The target was 6,7-dimethyl-8-ribityllumazine synthase from the Bacteroidota/Chlorobiota group.

Target sequence: MSFDSNVNINFHNKDFSGFKIGIVRSLWNTNITDILLSSCITQLKDQGISSKNLIQKDVPGSMELVHAANIILSNHDIDGVIALGCIVKGETDHDKYISNAVANGLVNVSIKYNKPVIFGVLTTNSINQALDRCGGKHGNKGIESANTLLSMLDFY

Starting minibinder sequence: DDEEEDEKEVKELLKEAKKLLAKLKDPEGFIRAIKFGQKQYKNNPKALKKFLKPIIAIMKEELQQ

The predicted pose of the binder on its target:
């Protein structure tokens, strides 16, 4: 579960400027993932992540998020990855197991590299429901994913 | 400068959003998202611009259906 996007996050005055962060974004439902990406990047910068330390990659669909996260973390300088996507139920016959496969794959990548990999993938019944997770009724998943990563970097 | 240009673009995007909202059958979700962005990014027109553009794109797609 991610943090409530309306909650004030206190990171113990940690300096995040030296952390290098990977962001991988699925191009499936691009208008939604554009919102998630913009909100995520803005939140990371607002909290002190340096722009030069963000590595952003696009992938064709949500299944490709796992491989891209693995490639990015194979670079020993990367401290964590945020995976952003949007799967709307009924767009394919395979939406449920794609979501489960991505979630499990990202957990495996996180364990493999002993670094945080954040599952910022919306799984909703409609585009309008996804919009309510992009700053609507149910918060902003992009902001929540950024805050979750920062909490794990501040875990000590 | 770039901030003044971003502020100008945000004003134009908000004007466009108003026109699209008036045409939508169910505008409430978009209204909530736009209000969220205006509050969240009130002092960051560059971020507000980037937040608004895809929302406007979704509204246009809804109107084409």
């Amino acid at each position: 579960m991610s943090f409530d996007s309306n909650v004030n996050i206190n990171f113990h005055n940690k300096d995040f400027s030296g952390f290098k962060i990977g962001i991988v974004r699925s191009l499936w439902n691009t208008n939604i993932t554009d919102i998630l990406l913009s909100s995520c990047i803005t939140q990371l910068k607002d909290q002190g992540i340096s722009s030069k330390n963000l590595i952003q990659k696009d992938v064709p669909g949500s299944m490709e998020l796992v491989h891209a996260a693995n490639i990015i973390l194979s670079n020993h300088d990367i401290d964590g990855v945020i995976a952003l996507g949007c799967i709307v139920k009924g767009e394919t016959d395979h939406d449920k197991y794609i979501s489960n496969a991505v979630a499990n794959g990202l957990v495996n990548v996180s364990i493999k590299y002993n670094k945080p990999v954040i599952f910022g993938v919306l799984t909703t019944n409609s585009i309008n429901q996804a919009l309510d997770r992009c700053g609507g009724k149910h918060g902003n998943k992009g902001i929540e994913s950024a805050n979750t990563l920062l909490s794990m970097l501040d875990f000590y | 400068d770039d901030e003044e240009e971003d502020e100008k673009e945000v004003k134009e995007l908000l004007k466009e959003a108003k026109k699209l909202l008036a045409k939508l059958k169910d505008p409430e979700g978009f209204i909530r998202a736009i209000k969220f962005g205006q509050k969240q990014y009130k002092n960051n027109p560059k971020a507000l611009k980037k937040f608004l553009k895809p929302i406007i794109a979704i509204m246009k797609e809804e109107l084409q259906q």

All structures and binding effects described here were predicted by computation, not measured.

The first step evaluated aspartate in place of the binder's Ala33. This binder was predicted to bind far more weakly than the starting design. Ala33, on helix 2, had only grazed the target's Gly135, and the variant could not be placed on the target with confidence. A carboxylate is costly to shield from water, and it was probably unwelcome so close to the target's Leu131 and acidic Asp132.

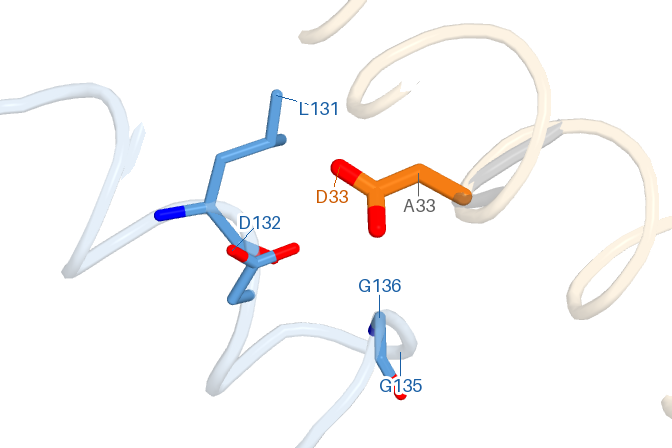
Aspartate (orange) in place of Ala33 (gray), laid onto the earlier design's pose, with the target's Leu131, Asp132, Gly135 and Gly136 in blue. Only one of the repeated predictions is pictured each time, with dashes for its possible hydrogen bonds; only those that persist from model to model count as bonds in the text.

With phenylalanine in place of Tyr41, also on helix 2, the modelled interface bound much worse. The tyrosine had hydrogen-bonded to the target's Ser39 and rested against Thr42, whereas the variant had no reliable binding arrangement. Since the edit removed only a hydroxyl, the ring seemed to need a polar group when facing these polar residues.

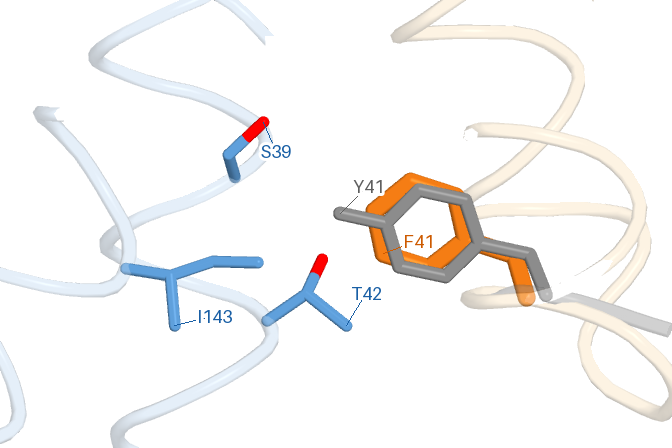
Phenylalanine in place of Tyr41, with the target's Ser39, Thr42 and Ile143.

With the starting design still the baseline, asparagine in place of Pro54 on helix 3 lowered predicted affinity. The proline had fitted against the target's Asn31, Asp34 and Ile35, and asparagine kept only Ile35. Elsewhere, the binder's Phe36 left the target's Asn140 and Ile143. The binder's Asp26 gained a hydrogen bond to the target's Asn128, its Glu62 met Ile127, and its Arg32 moved away from the like-charged Lys137, but these changes apparently did not make up for the lost packing.

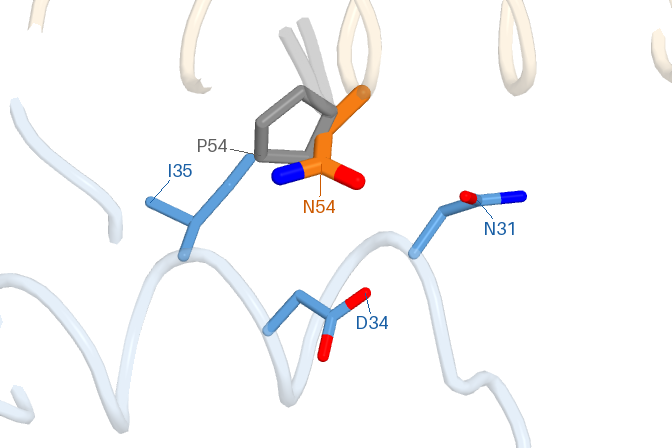
Asparagine in place of Pro54, with the target's Asn31, Asp34 and Ile35.

The next step evaluated serine in place of Ala57 on helix 3, and this binder was expected to bind far more weakly than the starting design. Alanine had scarcely reached the target's Asn31. Serine formed a hydrogen bond with it, while the binder's Tyr41 lost its bond to the target's Ser39. That exchange did not readily explain so large a drop, though serine's poorer fit to a helix may have contributed.

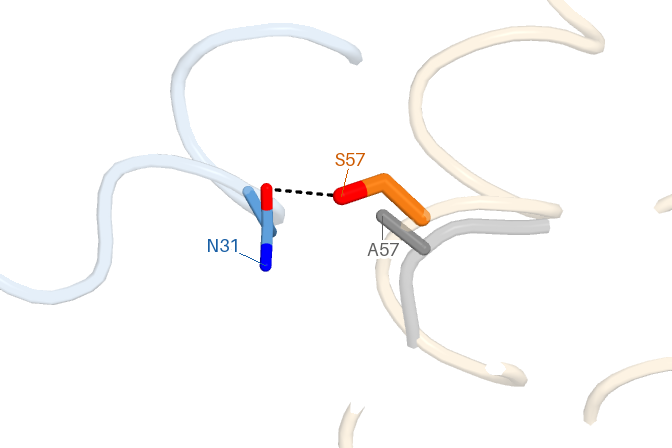
Serine in place of Ala57, with the target's Asn31.

For the variant with leucine in place of Glu62, near the end of helix 3, the computed interface bound worse. Neither side chain held a lasting contact with the target. The only other change, the binder's Arg32 moving away from the target's Lys137, should have eased repulsion, so the contacts left the result unexplained.

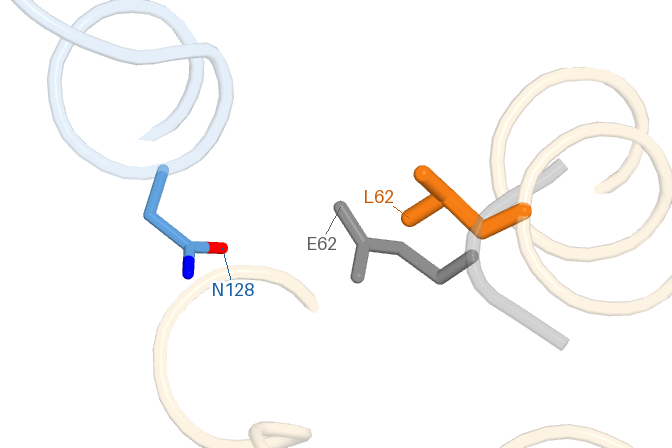
Leucine in place of Glu62, with the target's Asn128.

Against the same baseline, glutamine in place of Glu62 raised predicted affinity. Where glutamate had found no stable partner, glutamine hydrogen-bonded to the target's Asn128. An amide can both donate and accept hydrogen bonds, which may explain why it suited this spot better than a carboxylate or a hydrocarbon. Gln62 was carried forward, making this the best design so far.

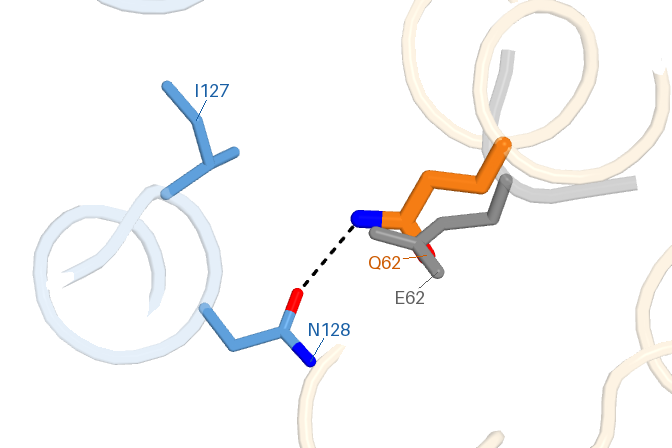
Glutamine in place of Glu62, with the target's Ile127 and Asn128.

Valine in place of Ala33 was evaluated next, and this binder was predicted to bind far more strongly than the best design so far. Alanine's glancing contact with the target's Gly135 became real packing against both Gly135 and Leu131, and the binder's Ile58 also reached the target's Ile127. Valine's extra methyl groups probably filled a gap over the loop, without the burden of aspartate's charge. Val33 was kept alongside Gln62.

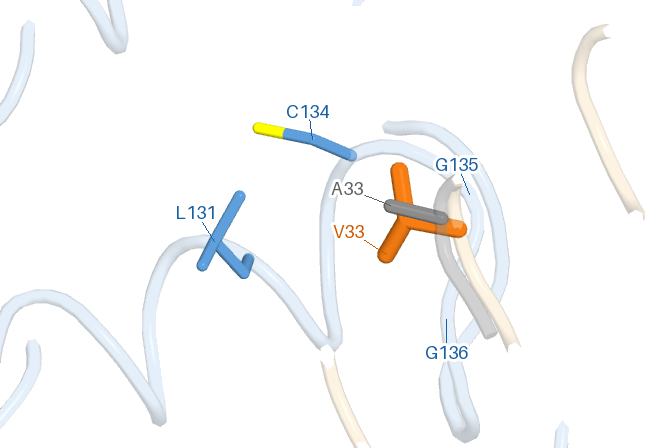
Valine in place of Ala33, with the target's Leu131, Cys134, Gly135 and Gly136.

With tyrosine in place of Lys50 on helix 3, the interface was predicted to bind worse than that of the best design so far. Both side chains merely brushed the target's Ser38, and the binder's Ile58 lost its contact with the target's Ile127. The ring found nothing substantial to lie against and may have disturbed the seating of the helix.

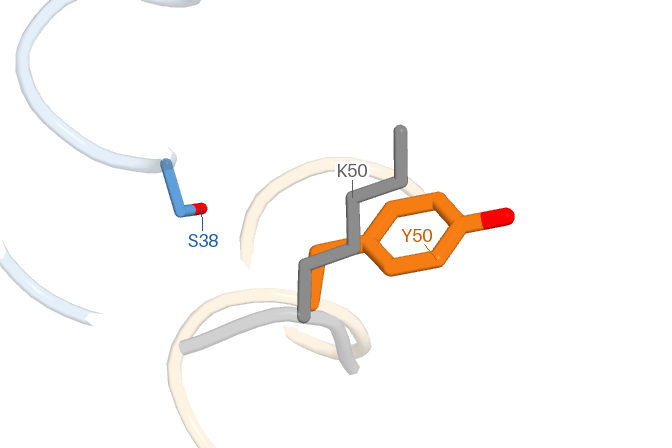
Tyrosine in place of Lys50, with the target's Ser38.

Relative to the best design so far, lysine in place of Glu61 on helix 3 sharply lowered predicted affinity. Glutamate had hydrogen-bonded to the target's Asn31, and with lysine no dependable complex emerged. The edit removed that bond, lengthened the side chain and reversed its charge, and this step alone could not separate those effects.

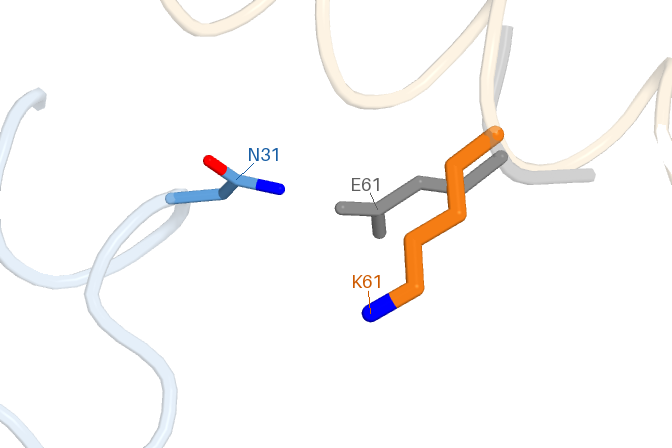
Lysine in place of Glu61, with the target's Asn31.

The following step evaluated histidine in place of Tyr41. This binder was expected to bind about as strongly as the best design so far. Histidine kept the packing against the target's Thr42 and exchanged the hydrogen bond to Ser39 for bonds to Ser38 and Thr42. The binder's Gln40 took over at Ser39, lying against it and bonding to its side chain and backbone. Together with the phenylalanine result, this suggested that a polar ring mattered more than its exact partner. With no clear gain, Tyr41 stayed.

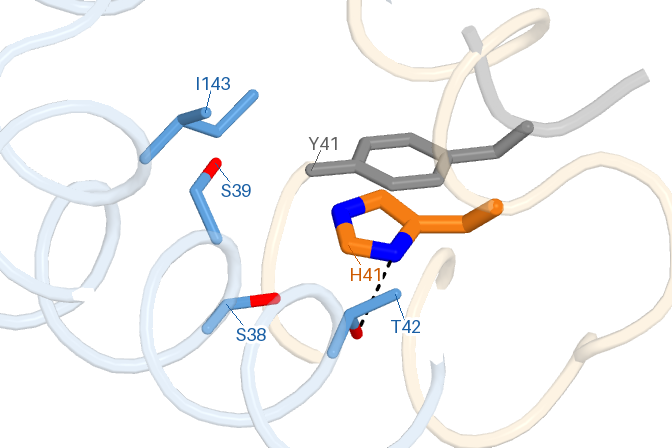
Histidine in place of Tyr41, with the target's Ser38, Ser39, Thr42 and Ile143.

For the variant with valine in place of Pro54, the modelled interface bound much worse. Proline's fit against the target's Asn31, Asp34 and Ile35 gave way to an uncertain placement of the whole binder. Since both a polar and a nonpolar replacement had fallen short, the compact ring or the backbone shape it imposed seemed to be what counted.

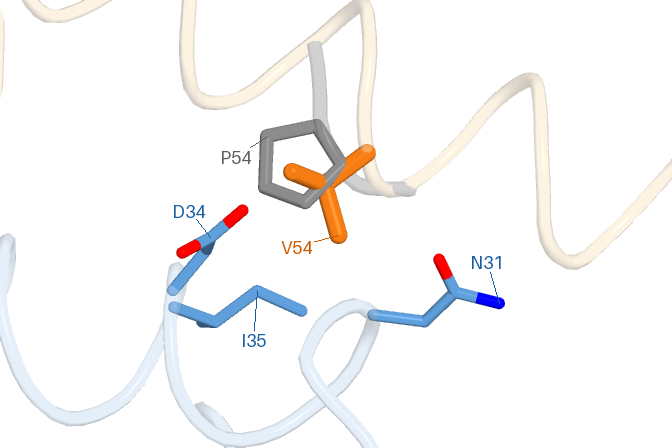
Valine in place of Pro54, with the target's Asn31, Asp34 and Ile35.

With the best design so far as the baseline, alanine in place of Glu61 left predicted affinity about level. The hydrogen bond to the target's Asn31 disappeared, as did the contact between the binder's Ile58 and the target's Ile127. The bond therefore looked dispensable, and lysine's earlier penalty more likely came from its positive charge or length. Glu61 was retained.

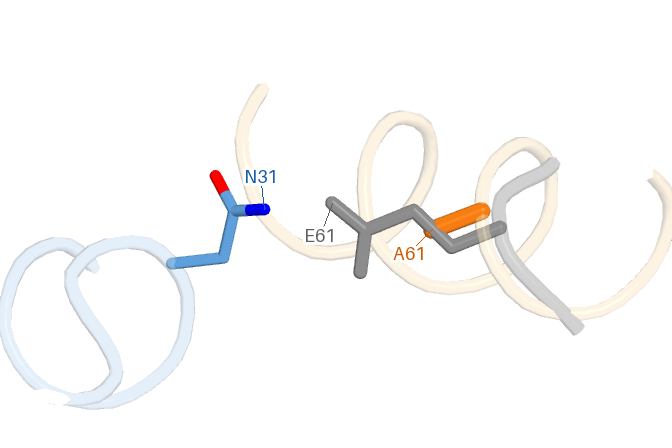
Alanine in place of Glu61, with the target's Asn31.

Leucine in place of Phe36 on helix 2 was then evaluated, and this binder was predicted to bind far more weakly than the best design so far. The phenyl ring had lain across the target's Gly135, Asn140 and Ile143, but the leucine variant settled into no convincing complex. A branched aliphatic side chain may have been unable to match that flat contact, while offering the loop nothing polar in return.

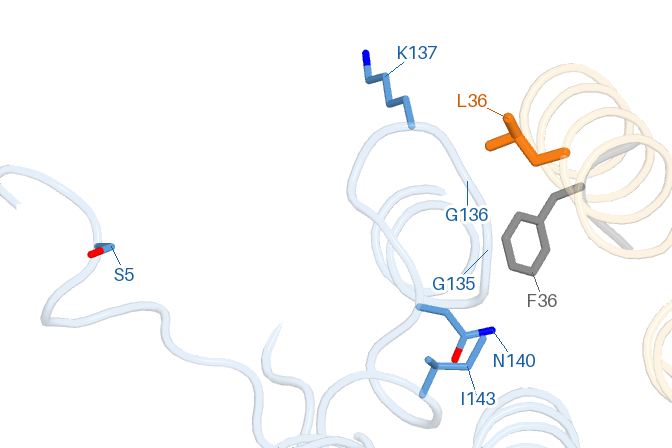
Leucine in place of Phe36, with the target's Ser5, Gly135, Gly136, Lys137, Asn140 and Ile143.

With valine in place of Ile58 on helix 3, the computed interface bound much worse. Isoleucine had nestled among the target's Asn31, Ile32, Ile127 and Leu131, and shortening it by one carbon left the binder's position on the target in doubt. Its full length was probably needed to fill this largely hydrophobic patch.

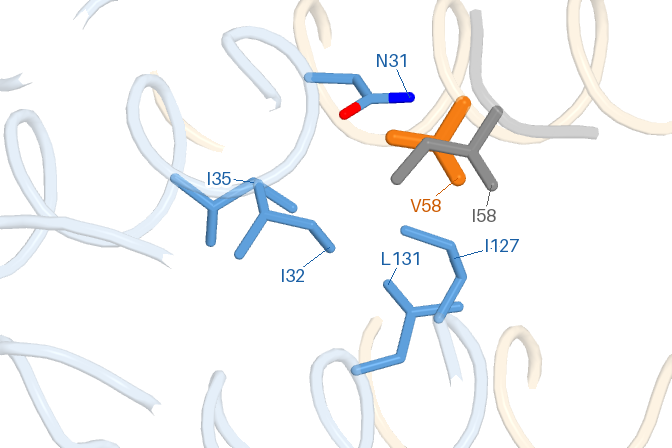
Valine in place of Ile58, with the target's Asn31, Ile32, Ile35, Ile127 and Leu131.

Compared with the best design so far, asparagine in place of Phe36 raised predicted affinity. The ring's packing against the target's Gly135, Asn140 and Ile143 was replaced by a hydrogen bond to the Gly135 backbone. The gain came even though the binder's Gln40 drew back from the target's Ile143, its Tyr41 stopped bonding to Ser39, and its Ile58 left Ile127. Glycine leaves the backbone accessible, so a short amide plausibly suited this loop better than the ring did, in a way leucine could not. Asn36 joined Val33 and Gln62 in the best design so far.

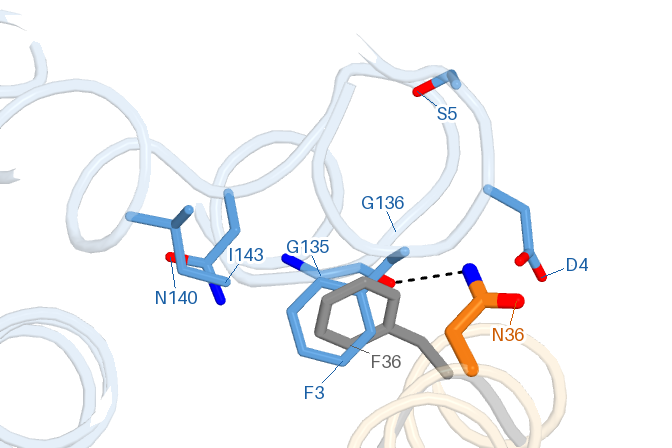
Asparagine in place of Phe36, with the target's Phe3, Asp4, Ser5, Gly135, Gly136, Asn140 and Ile143.

Asparagine in place of Pro54 was evaluated again on this background, and the binder was expected to bind far more weakly than the best design so far. Asparagine stayed against the target's Asp34 and Ile35 but, as before, lost Asn31. The binder's Tyr41 regained its hydrogen bond to the target's Ser39 and came off Thr42. The result again suggested that proline's shape helped seat helix 3.

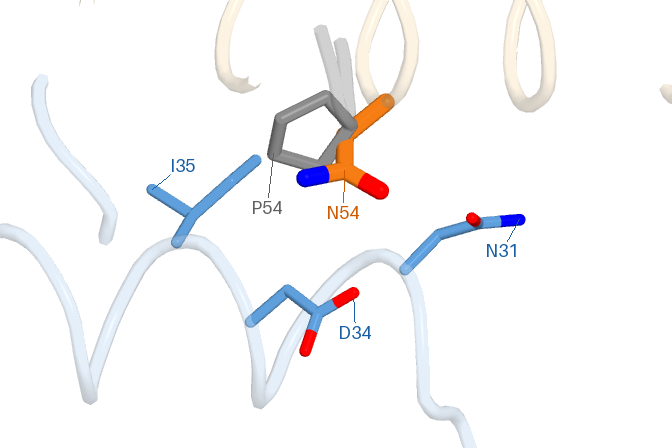
Asparagine in place of Pro54, with the target's Asn31, Asp34 and Ile35.

For the variant with asparagine in place of Val33, the interface was predicted to bind worse. Asparagine still lay against the target's Leu131 and hydrogen-bonded to the backbone of Leu131 and Cys134, but gave up valine's packing on Gly135. The binder's Asn36 also bonded to the target's Gly136 backbone, its Lys50 met Ser38, and its Ile58 returned to Ile127. Despite these additions, stripping water from an amide here probably cost more than its bonds repaid, consistent with the earlier aspartate result.

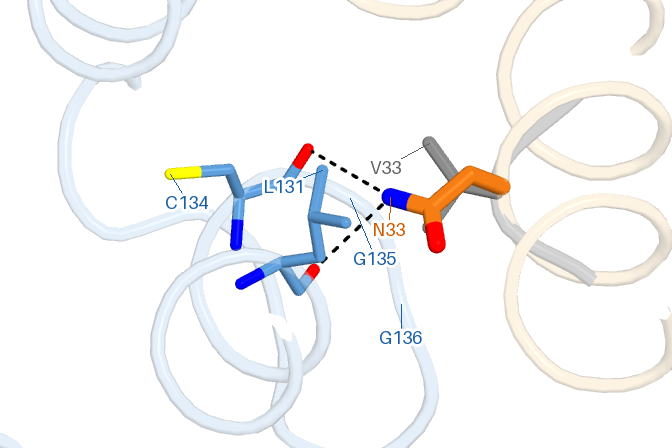
Asparagine in place of Val33, with the target's Leu131, Cys134, Gly135 and Gly136.

With the best design so far as the baseline, phenylalanine in place of Gln40 on helix 2 lowered predicted affinity. Glutamine had only skimmed the target's Ile143, whereas the ring packed against Phe3, Val7 and Ile143. However, the neighbouring Tyr41 of the binder lost its hold on the target's Thr42. The added bulk may have displaced a more useful contact, and Gln40 stayed.

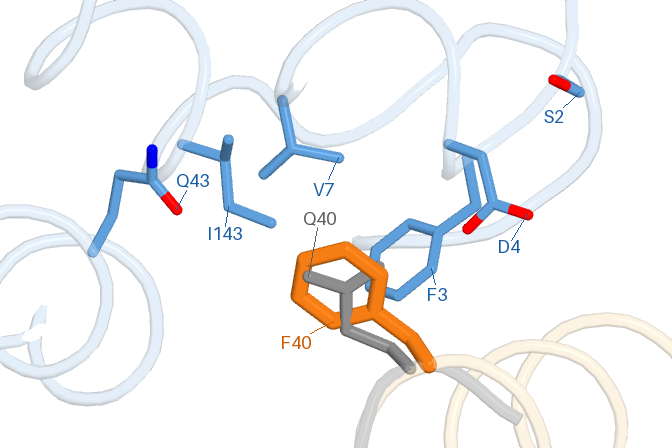
Phenylalanine in place of Gln40, with the target's Ser2, Phe3, Asp4, Val7, Gln43 and Ile143.

The best design overall carried valine in place of Ala33, asparagine in place of Phe36 and glutamine in place of Glu62. It was predicted to bind far more strongly than the starting design, with a confidently modelled interface.

Final minibinder sequence: DDEEEDEKEVKELLKEAKKLLAKLKDPEGFIRVIKNGQKQYKNNPKALKKFLKPIIAIMKEQLQQ

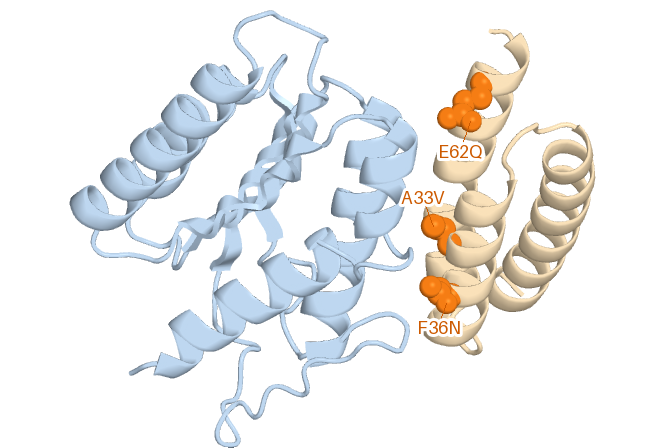
The whole final complex, with the target in pale blue, the binder in pale orange and the side chains that differ from the start as orange spheres.

The predictions favored a closely fitted nonpolar center. On the binder's helix 3, Pro54 lay against the target's Asn31, Asp34 and Ile35, and Ile58 against Asn31, Ile32 and Leu131, and neither tolerated the replacements tried. On helix 2, position 33 did best with a compact hydrophobic side chain, valine, covering the target's Leu131 and Gly135. The binder's Phe30 against Leu131, Phe51 and Ile55 against Ile35, and Arg32 along Gly136 and Lys137 completed the packing, though none was edited.

Around that center, the predictions favored neutral polar groups: asparagine at binder position 36 for the target's Gly135 backbone, glutamine at 62 for Asn128, and a polar ring, tyrosine or histidine, at 41 beside Thr42. Position 61 accepted glutamate or alanine. They disfavored aspartate or asparagine at 33, leucine at 36 or 62, phenylalanine at 41, serine at 57, lysine at 61, and the aromatic rings tried at 40 and 50. Extra hydrogen bonds or packing did not by themselves improve predicted binding, particularly when an existing contact was given up to make them.